User: The target is the ribonuclease P protein component from Candidatus Borkfalkia: MYTRLKKNNEFQRLFTRGKKCFSPALIILYMPSDRMRLGVCVSKKHGKSVRRNRIKRLLREAFRRECPLFPRGYSVILIPKQAEEYSLSAFEKSLHSAMTREGLLK

The starting nanobody, numbered sequentially along its chain: QVKLEESGGGLVQAGGSLRLSCAASGRTSDLILAGWFRQTPGKERELVAAIDWDDGSTHYADSVKGRFTISRDNAKSTVYLQMNSLKPEDTAVYYCAALDASLVRAYWGPGTQVTVSS

Modelled complex:
Amino acid sequence: MYTRLKKNNEFQRLFTRGKKCFSPALIILYMPSDRMRLGVCVSKKHGKSVRRNRIKRLLREAFRRECPLFPRGYSVILIPKQAEEYSLSAFEKSLHSAMTREGLLK
Amino acid sequence: QVKLEESGGGLVQAGGSLRLSCAASGRTSDLILAGWFRQTPGKERELVAAIDWDDGSTHYADSVKGRFTISRDNAKSTVYLQMNSLKPEDTAVYYCAALDASLVRAYWGPGTQVTVSS
Repeated sequence: MYTRLKKNNEFQRLFTRGKKCFSPALIILYMPSDRMRLGVCVSKKHGKSVRRNRIKRLLREAFRRECPLFPRGYSVILIPKQAEEYSLSAFEKSLHSAMTREGLLK
Repeated sequence: QVKLEESGGGLVQAGGSLRLSCAASGRTSDLILAGWFRQTPGKERELVAAIDWDDGSTHYADSVKGRFTISRDNAKSTVYLQMNSLKPEDTAVYYCAALDASLVRAYWGPGTQVTVSS
């Protein structure tokens, strides 16, 4: 339902001019787009390679579940807040809460 | 909280090579993406190459594919741009950029001039 966000000028514009939303488990950047695109970003503070890869998989699955609820195409970057544990349900709830607050749900 | 400093720019003949370095200092643990942009007078700044700080995946502008290589040294918090087969149209000010996840902030270096003579 979504494609991968390429690291190009659109990515830069999202970081500098996109809307920012903070939620309990996530920082969410978004802007209107012609289709749903997702970038997931983690840093060294989130752990070692295996743990970072697991976090990325959880973020992608959470977005995949919420993606149909968007009323139009958006380019979205998800950045997890630092935590001791990461779970699909926490990411999904945080994403849904942010989407509701920003008026992004159908 | 992050400072970027470019080096390696200069004058080179067409067909030559240069290697740009971008050293990041300060709170670098939150960096998620780094890259190189370039700008010529009267034109918008364009992305040249980017690298994901986590998995090392890269992206290149079509105009530099096969000639430029971006890389990183995570231990030194440094990003490199190896520029081979340089052309006069590569002449520009090259800027290093890095994105910080915690404050959703982009940091830019002061830029380094690259001039390719025919």

What is the site like?

Expert: The target's helices supply F11, Q12, F15, K44, K45, R52 and K56, its strands K20, I27, L29, C41 and I79, and its loops R4, K7, V42 and S43. All structures and outcomes here are computed predictions, not measurements. Each variant is compared with the template, the best design so far. That is initially the starting nanobody, which has no reliable pose and so no contacts to describe.

User: Are D to Y at position 54 in CDR2 and D to P at position 100 in CDR3 bad news for binding?

Expert: Yes, predicted binding suffers. The pair removes two negative charges, but the pose remains uncertain, so contacts offer no explanation.

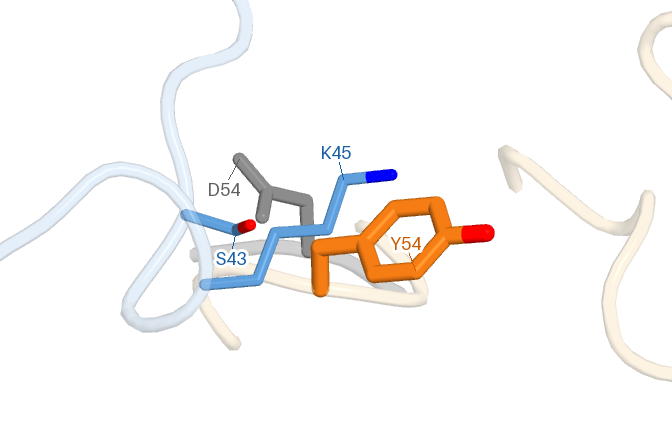
Binder position 54, D overlaid on Y, near target S43 and K45, with the old side chain gray, the new orange and the target blue. Each close-up shows one of several predicted models, with close polar atoms joined by dashes; the text counts only contacts that most of the models share.

User: Does D to S at position 54, alone, make a weaker binder?

Expert: Yes, a weaker one in the prediction, again with no dependable pose. Losing an acid may be costly against so basic a site.

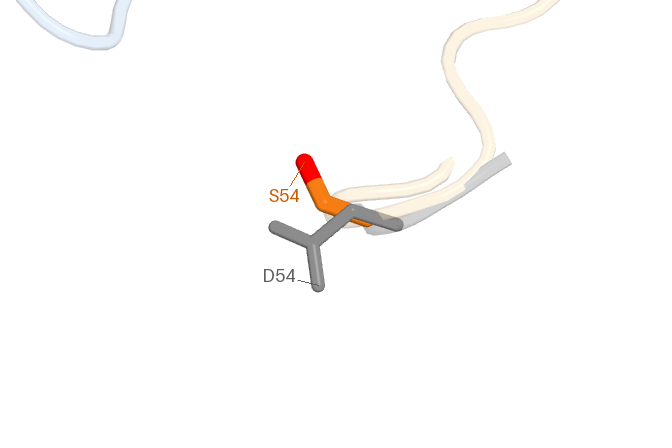
Binder position 54, D overlaid on S, with no target residue near enough to draw.

User: Are D to L at position 30 in CDR1 and S to Y at position 102 in CDR3 tolerated without loss of affinity?

Expert: No, predicted affinity drops. Both add greasy bulk, but the placement is unresolved and their effects can't be separated.

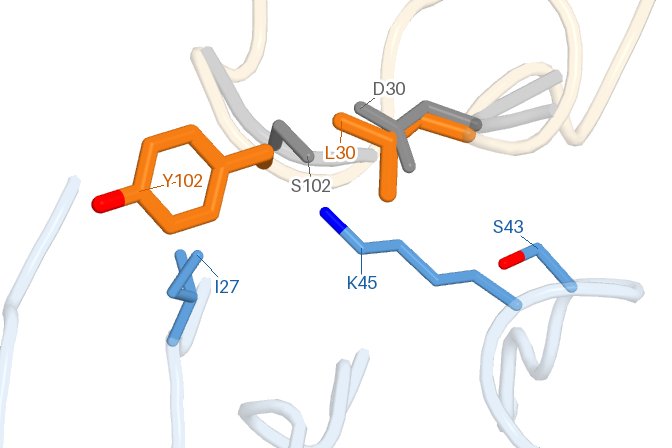
D to L at binder position 30 and S to Y at 102, with target I27, S43 and K45.

User: In CDR3, do L to M at position 99 and L to R at position 103 give the target a stronger partner?

Expert: No, a weaker one is predicted. The nanobody still finds no convincing orientation, leaving the cause open.

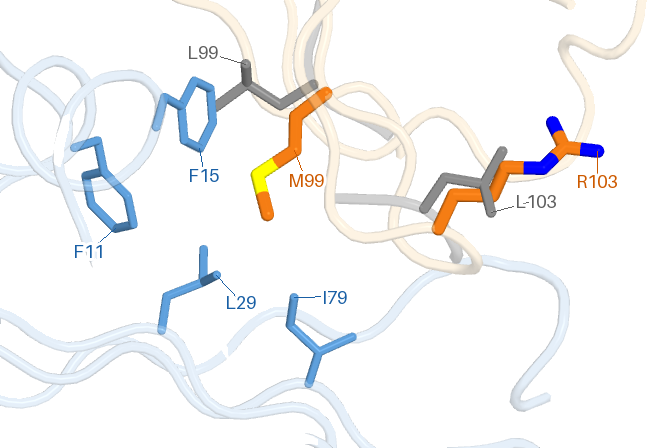
L to M at binder position 99 and L to R at 103, with target F11, F15, L29 and I79.

User: Is I to L at position 32, in CDR1, bad news?

Expert: Yes, modelled binding suffers. The two side chains differ only in branching, so shape may matter here, though there is no trustworthy pose to check.

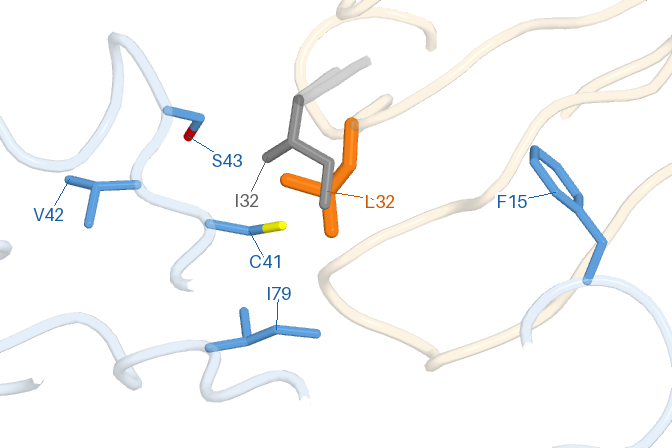
I to L at binder position 32, with target F15, C41, V42, S43 and I79.

User: Do L to V at position 99 and A to S at position 106, both in CDR3, weaken the binder?

Expert: Yes, it is predicted to be weaker. One shortens a side chain and the other adds a hydroxyl, and no clear binding mode emerges.

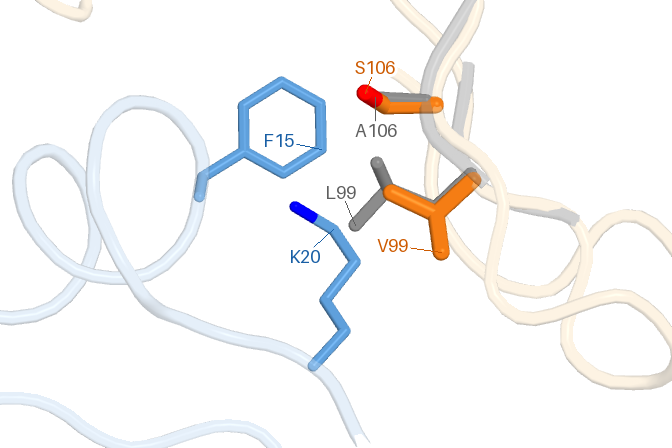
An overlay of L to V at binder position 99 and A to S at 106, with target F15 and K20.

User: Are S to I at position 29 in CDR1 and D to I at position 54 tolerated?

Expert: No, computed affinity falls, and the pose stays unsettled. Two polar residues become hydrophobic, and either could be responsible. The starting nanobody remains the template.

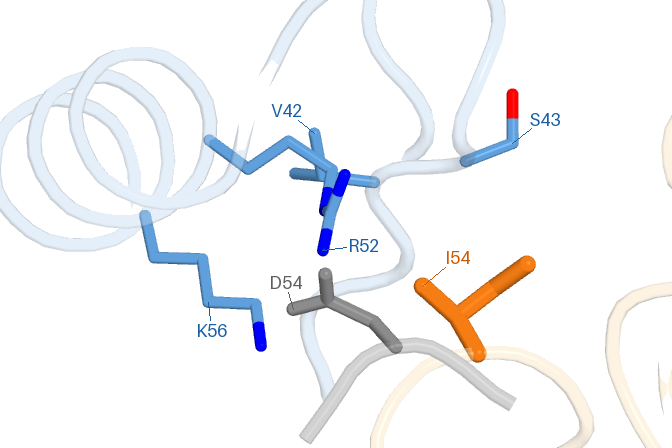
D to I at binder position 54, with target V42, S43, R52 and K56.

User: Do S to D at position 57 in CDR2 and L to R at position 99 make a stronger partner?

Expert: Yes, a stronger one is predicted, now with a credible pose. The binder's R99 rests against target F15 and hydrogen-bonds to its backbone, while binder D57 grazes target K7. Arginine's long stem and hydrogen-bonding tip may help settle CDR3, though the mutations share the credit. Both enter the template.

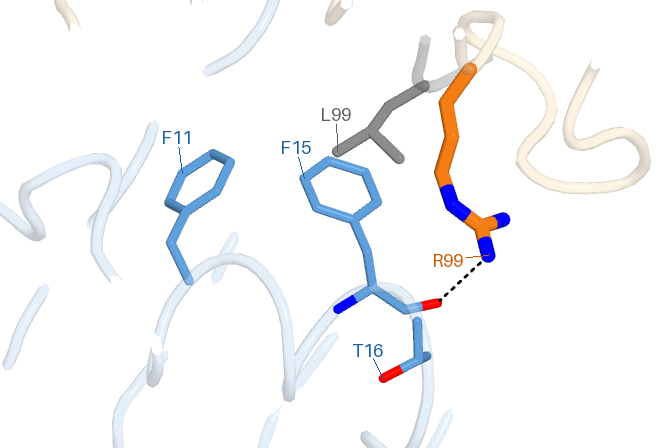
L to R at binder position 99, with target F11, F15 and T16.

User: Binder L103 now lies against target I79 and hydrogen-bonds through its backbone to target K20. Is L to N at position 103 bad news?

Expert: No, good news: predicted binding rises sharply. N103 itself only brushes target K20, and the gains come elsewhere. Binder D57 forms a salt bridge with target K7, binder N74 meets target K44, and binder V104 settles against target F15. A compact polar residue may let the loop seat better. This becomes the template.

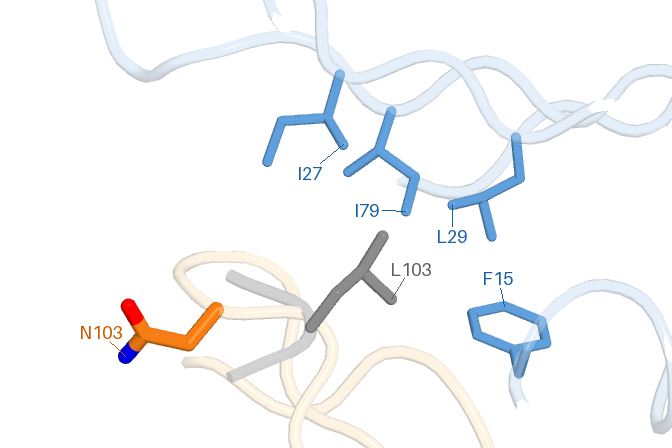
L to N at binder position 103, with target F15, I27, L29 and I79.

User: Binder I32 nestles among target F15, C41, V42, S43 and I79. Does I to F at position 32 make a weaker binder?

Expert: Yes, far weaker in the prediction, and the pose is no longer reliable. The ring is probably too large for a pocket that suits isoleucine's shape.

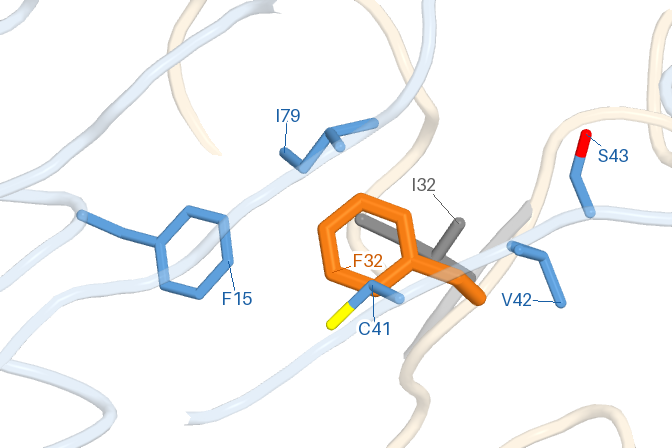
Binder position 32, F overlaid on I, with target F15, C41, V42, S43 and I79.

User: Binder R99 leans on target F15. Is R to N at position 99 tolerated?

Expert: No, much of the predicted affinity is lost. N99 still touches target F15, so the contacts don't explain the drop. Arginine's reach or charge may matter.

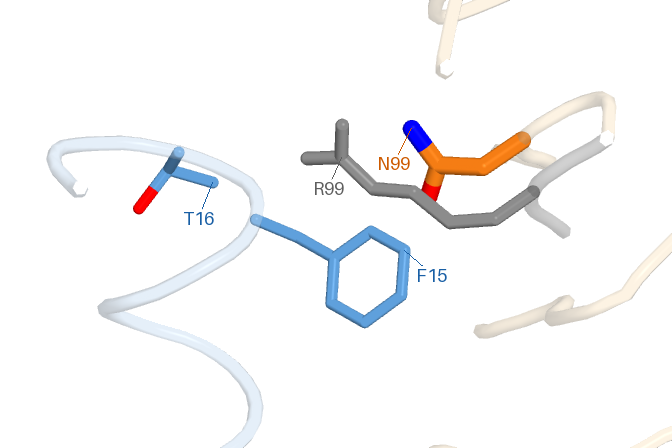
R to N at binder position 99, with target F15 and T16.

User: Binder S102 skims target I27 and K45, and binder V104 sits against target F15 and I27. Do S to V at position 102 and V to M at position 104 make a stronger partner?

Expert: No, a much weaker one is predicted. V102 only grazes target I27, while M104 reaches target F15, K20, L29 and I79. Binder R99 regains its bond to the target's F15 backbone, but binder L33 and D52 lose target K7, including a salt bridge. The added bulk may shift the nanobody, though neither mutation is isolated.

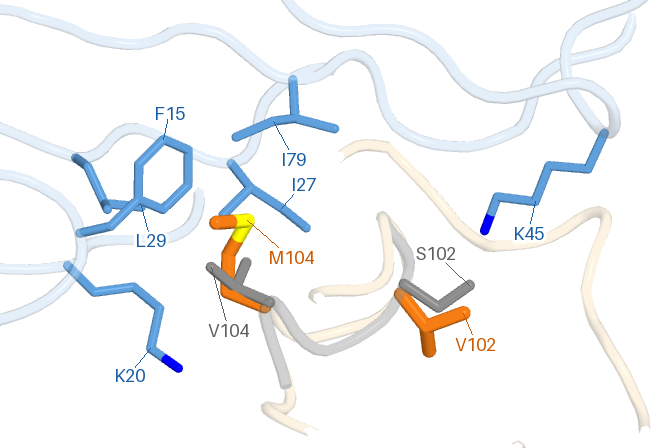
S to V at binder position 102 and V to M at 104, with target F15, K20, I27, L29, K45 and I79.

User: The backbone of binder S29 hydrogen-bonds to target S43 and to the backbone of target K44 and K45. Binder A106 has no lasting contact. Are S to D at position 29 and A to T at position 106 bad news?

Expert: No, predicted binding rises. D29 keeps those bonds and also presses against target K45, while T106 makes no consistent contact. Binder R99 gains a hydrogen bond to target Q12 and binder V104 adds target K20 and L29, though binder L33 leaves target F15. An acid beside two lysines plausibly helps, but T106 could act indirectly. Both join the template.

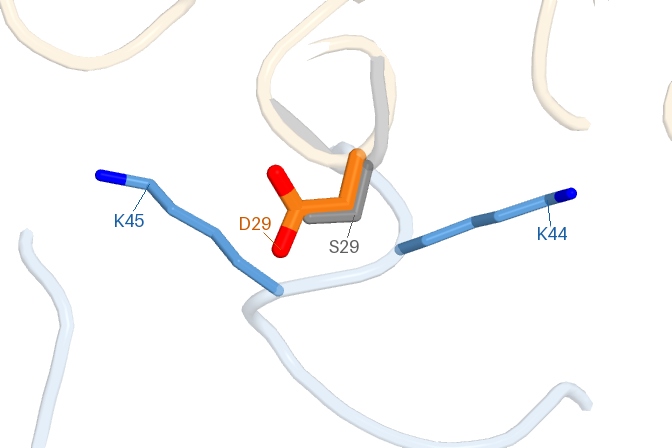
S to D at binder position 29, with target K44 and K45.

User: Binder D29 holds target S43 to K45, and binder I32 fills the pocket by target F15 and I79. Do D to W at position 29 and I to D at position 32 weaken the binder?

Expert: Yes, greatly in the prediction, and no dependable pose remains. Burying a charge in a hydrophobic pocket is likely costly, and tryptophan could also crowd the backbone pairing.

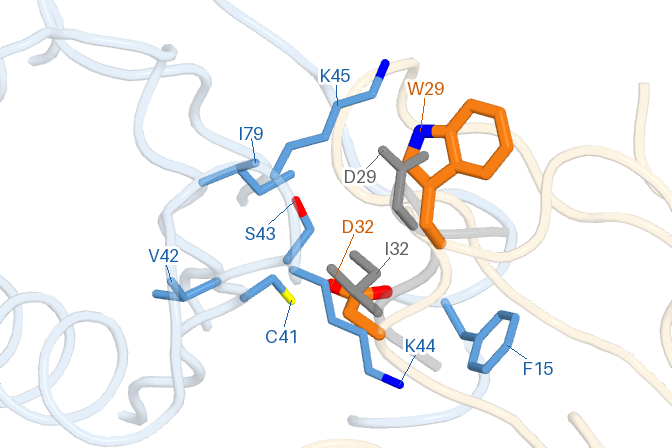
D to W at binder position 29 and I to D at 32, with target F15, C41, V42, S43, K44, K45 and I79.

User: Binder I32 occupies that same pocket, and binder S102 now hydrogen-bonds to target K45. Are I to F at position 32 and S to A at position 102 tolerated?

Expert: No, predicted affinity falls steeply and the pose becomes uncertain. Alanine lacks the hydroxyl, but F32 alone has a similar effect on an earlier template, so A102's role is unclear.

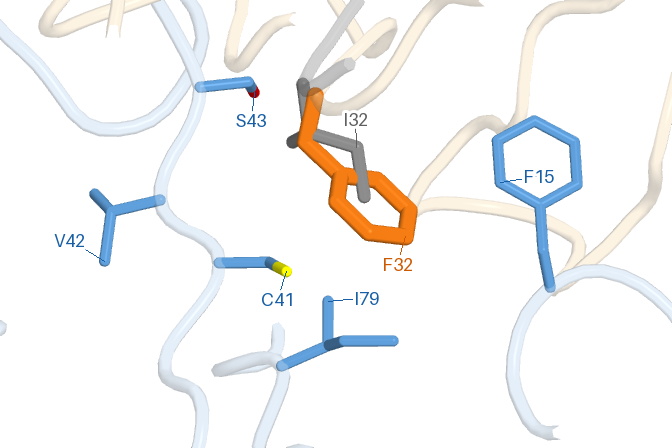
I to F at binder position 32, with target F15, C41, V42, S43 and I79.

User: In CDR2, binder A50 lightly touches target K7 and Q12. Binder D54 contacts target V42 and R52, with salt bridges to R52 and K56. Do A to S at position 50 and D to S at position 54 make a stronger partner?

Expert: No, a weaker one is predicted. S50 hydrogen-bonds to the target's K7 backbone. S54 keeps touching target V42 and R52 and hydrogen-bonds to K56 and, through its own backbone, R52, but both salt bridges vanish. Neutral bonds probably don't replace them, which fits the earlier drop with S54 alone.

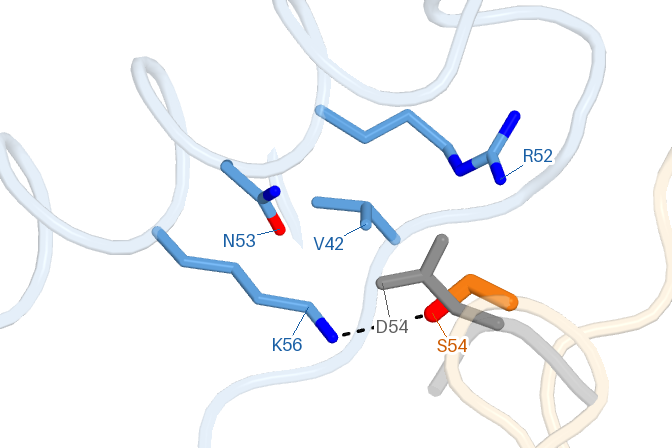
D to S at binder position 54, with target V42, R52, N53 and K56.

User: Which design is best overall?

Expert: The template carrying D29, D57, R99, N103 and T106, which has a confident modelled interface and is predicted to bind far better than the start.

Its sequence: QVKLEESGGGLVQAGGSLRLSCAASGRTDDLILAGWFRQTPGKERELVAAIDWDDGDTHYADSVKGRFTISRDNAKSTVYLQMNSLKPEDTAVYYCAARDASNVRTYWGPGTQVTVSS

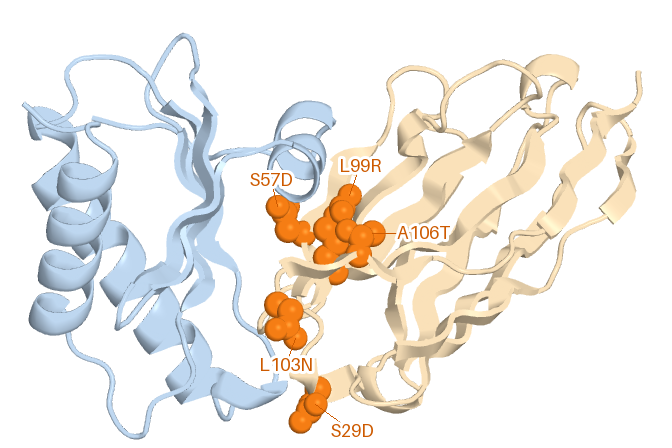
The final complex, target pale blue and binder pale orange, with side chains that differ from the start as orange spheres.

User: What does this target want from a binder?

Expert: The predictions favor a snug hydrophobic center surrounded by acids. Binder I32 fills the pocket at target F15, C41, V42, S43 and I79, and binder V104 covers target F15, K20, I27 and L29. Around them, the binder's aspartates form salt bridges: D30 with target K45, D52 with K7, D54 with R52 and K56, D55 with K56, and D57 with R4 and K7.

The binder's backbone at position 29 pairs with target S43 to K45. In CDR3, the predictions favor a long arginine at 99 against target F15 and Q12, a small serine at 102 bonding to target K45, and asparagine over leucine at 103.

They argue against reshaping or charging binder position 32, shortening 99, removing the acid at 54, and enlarging 102 and 104 together.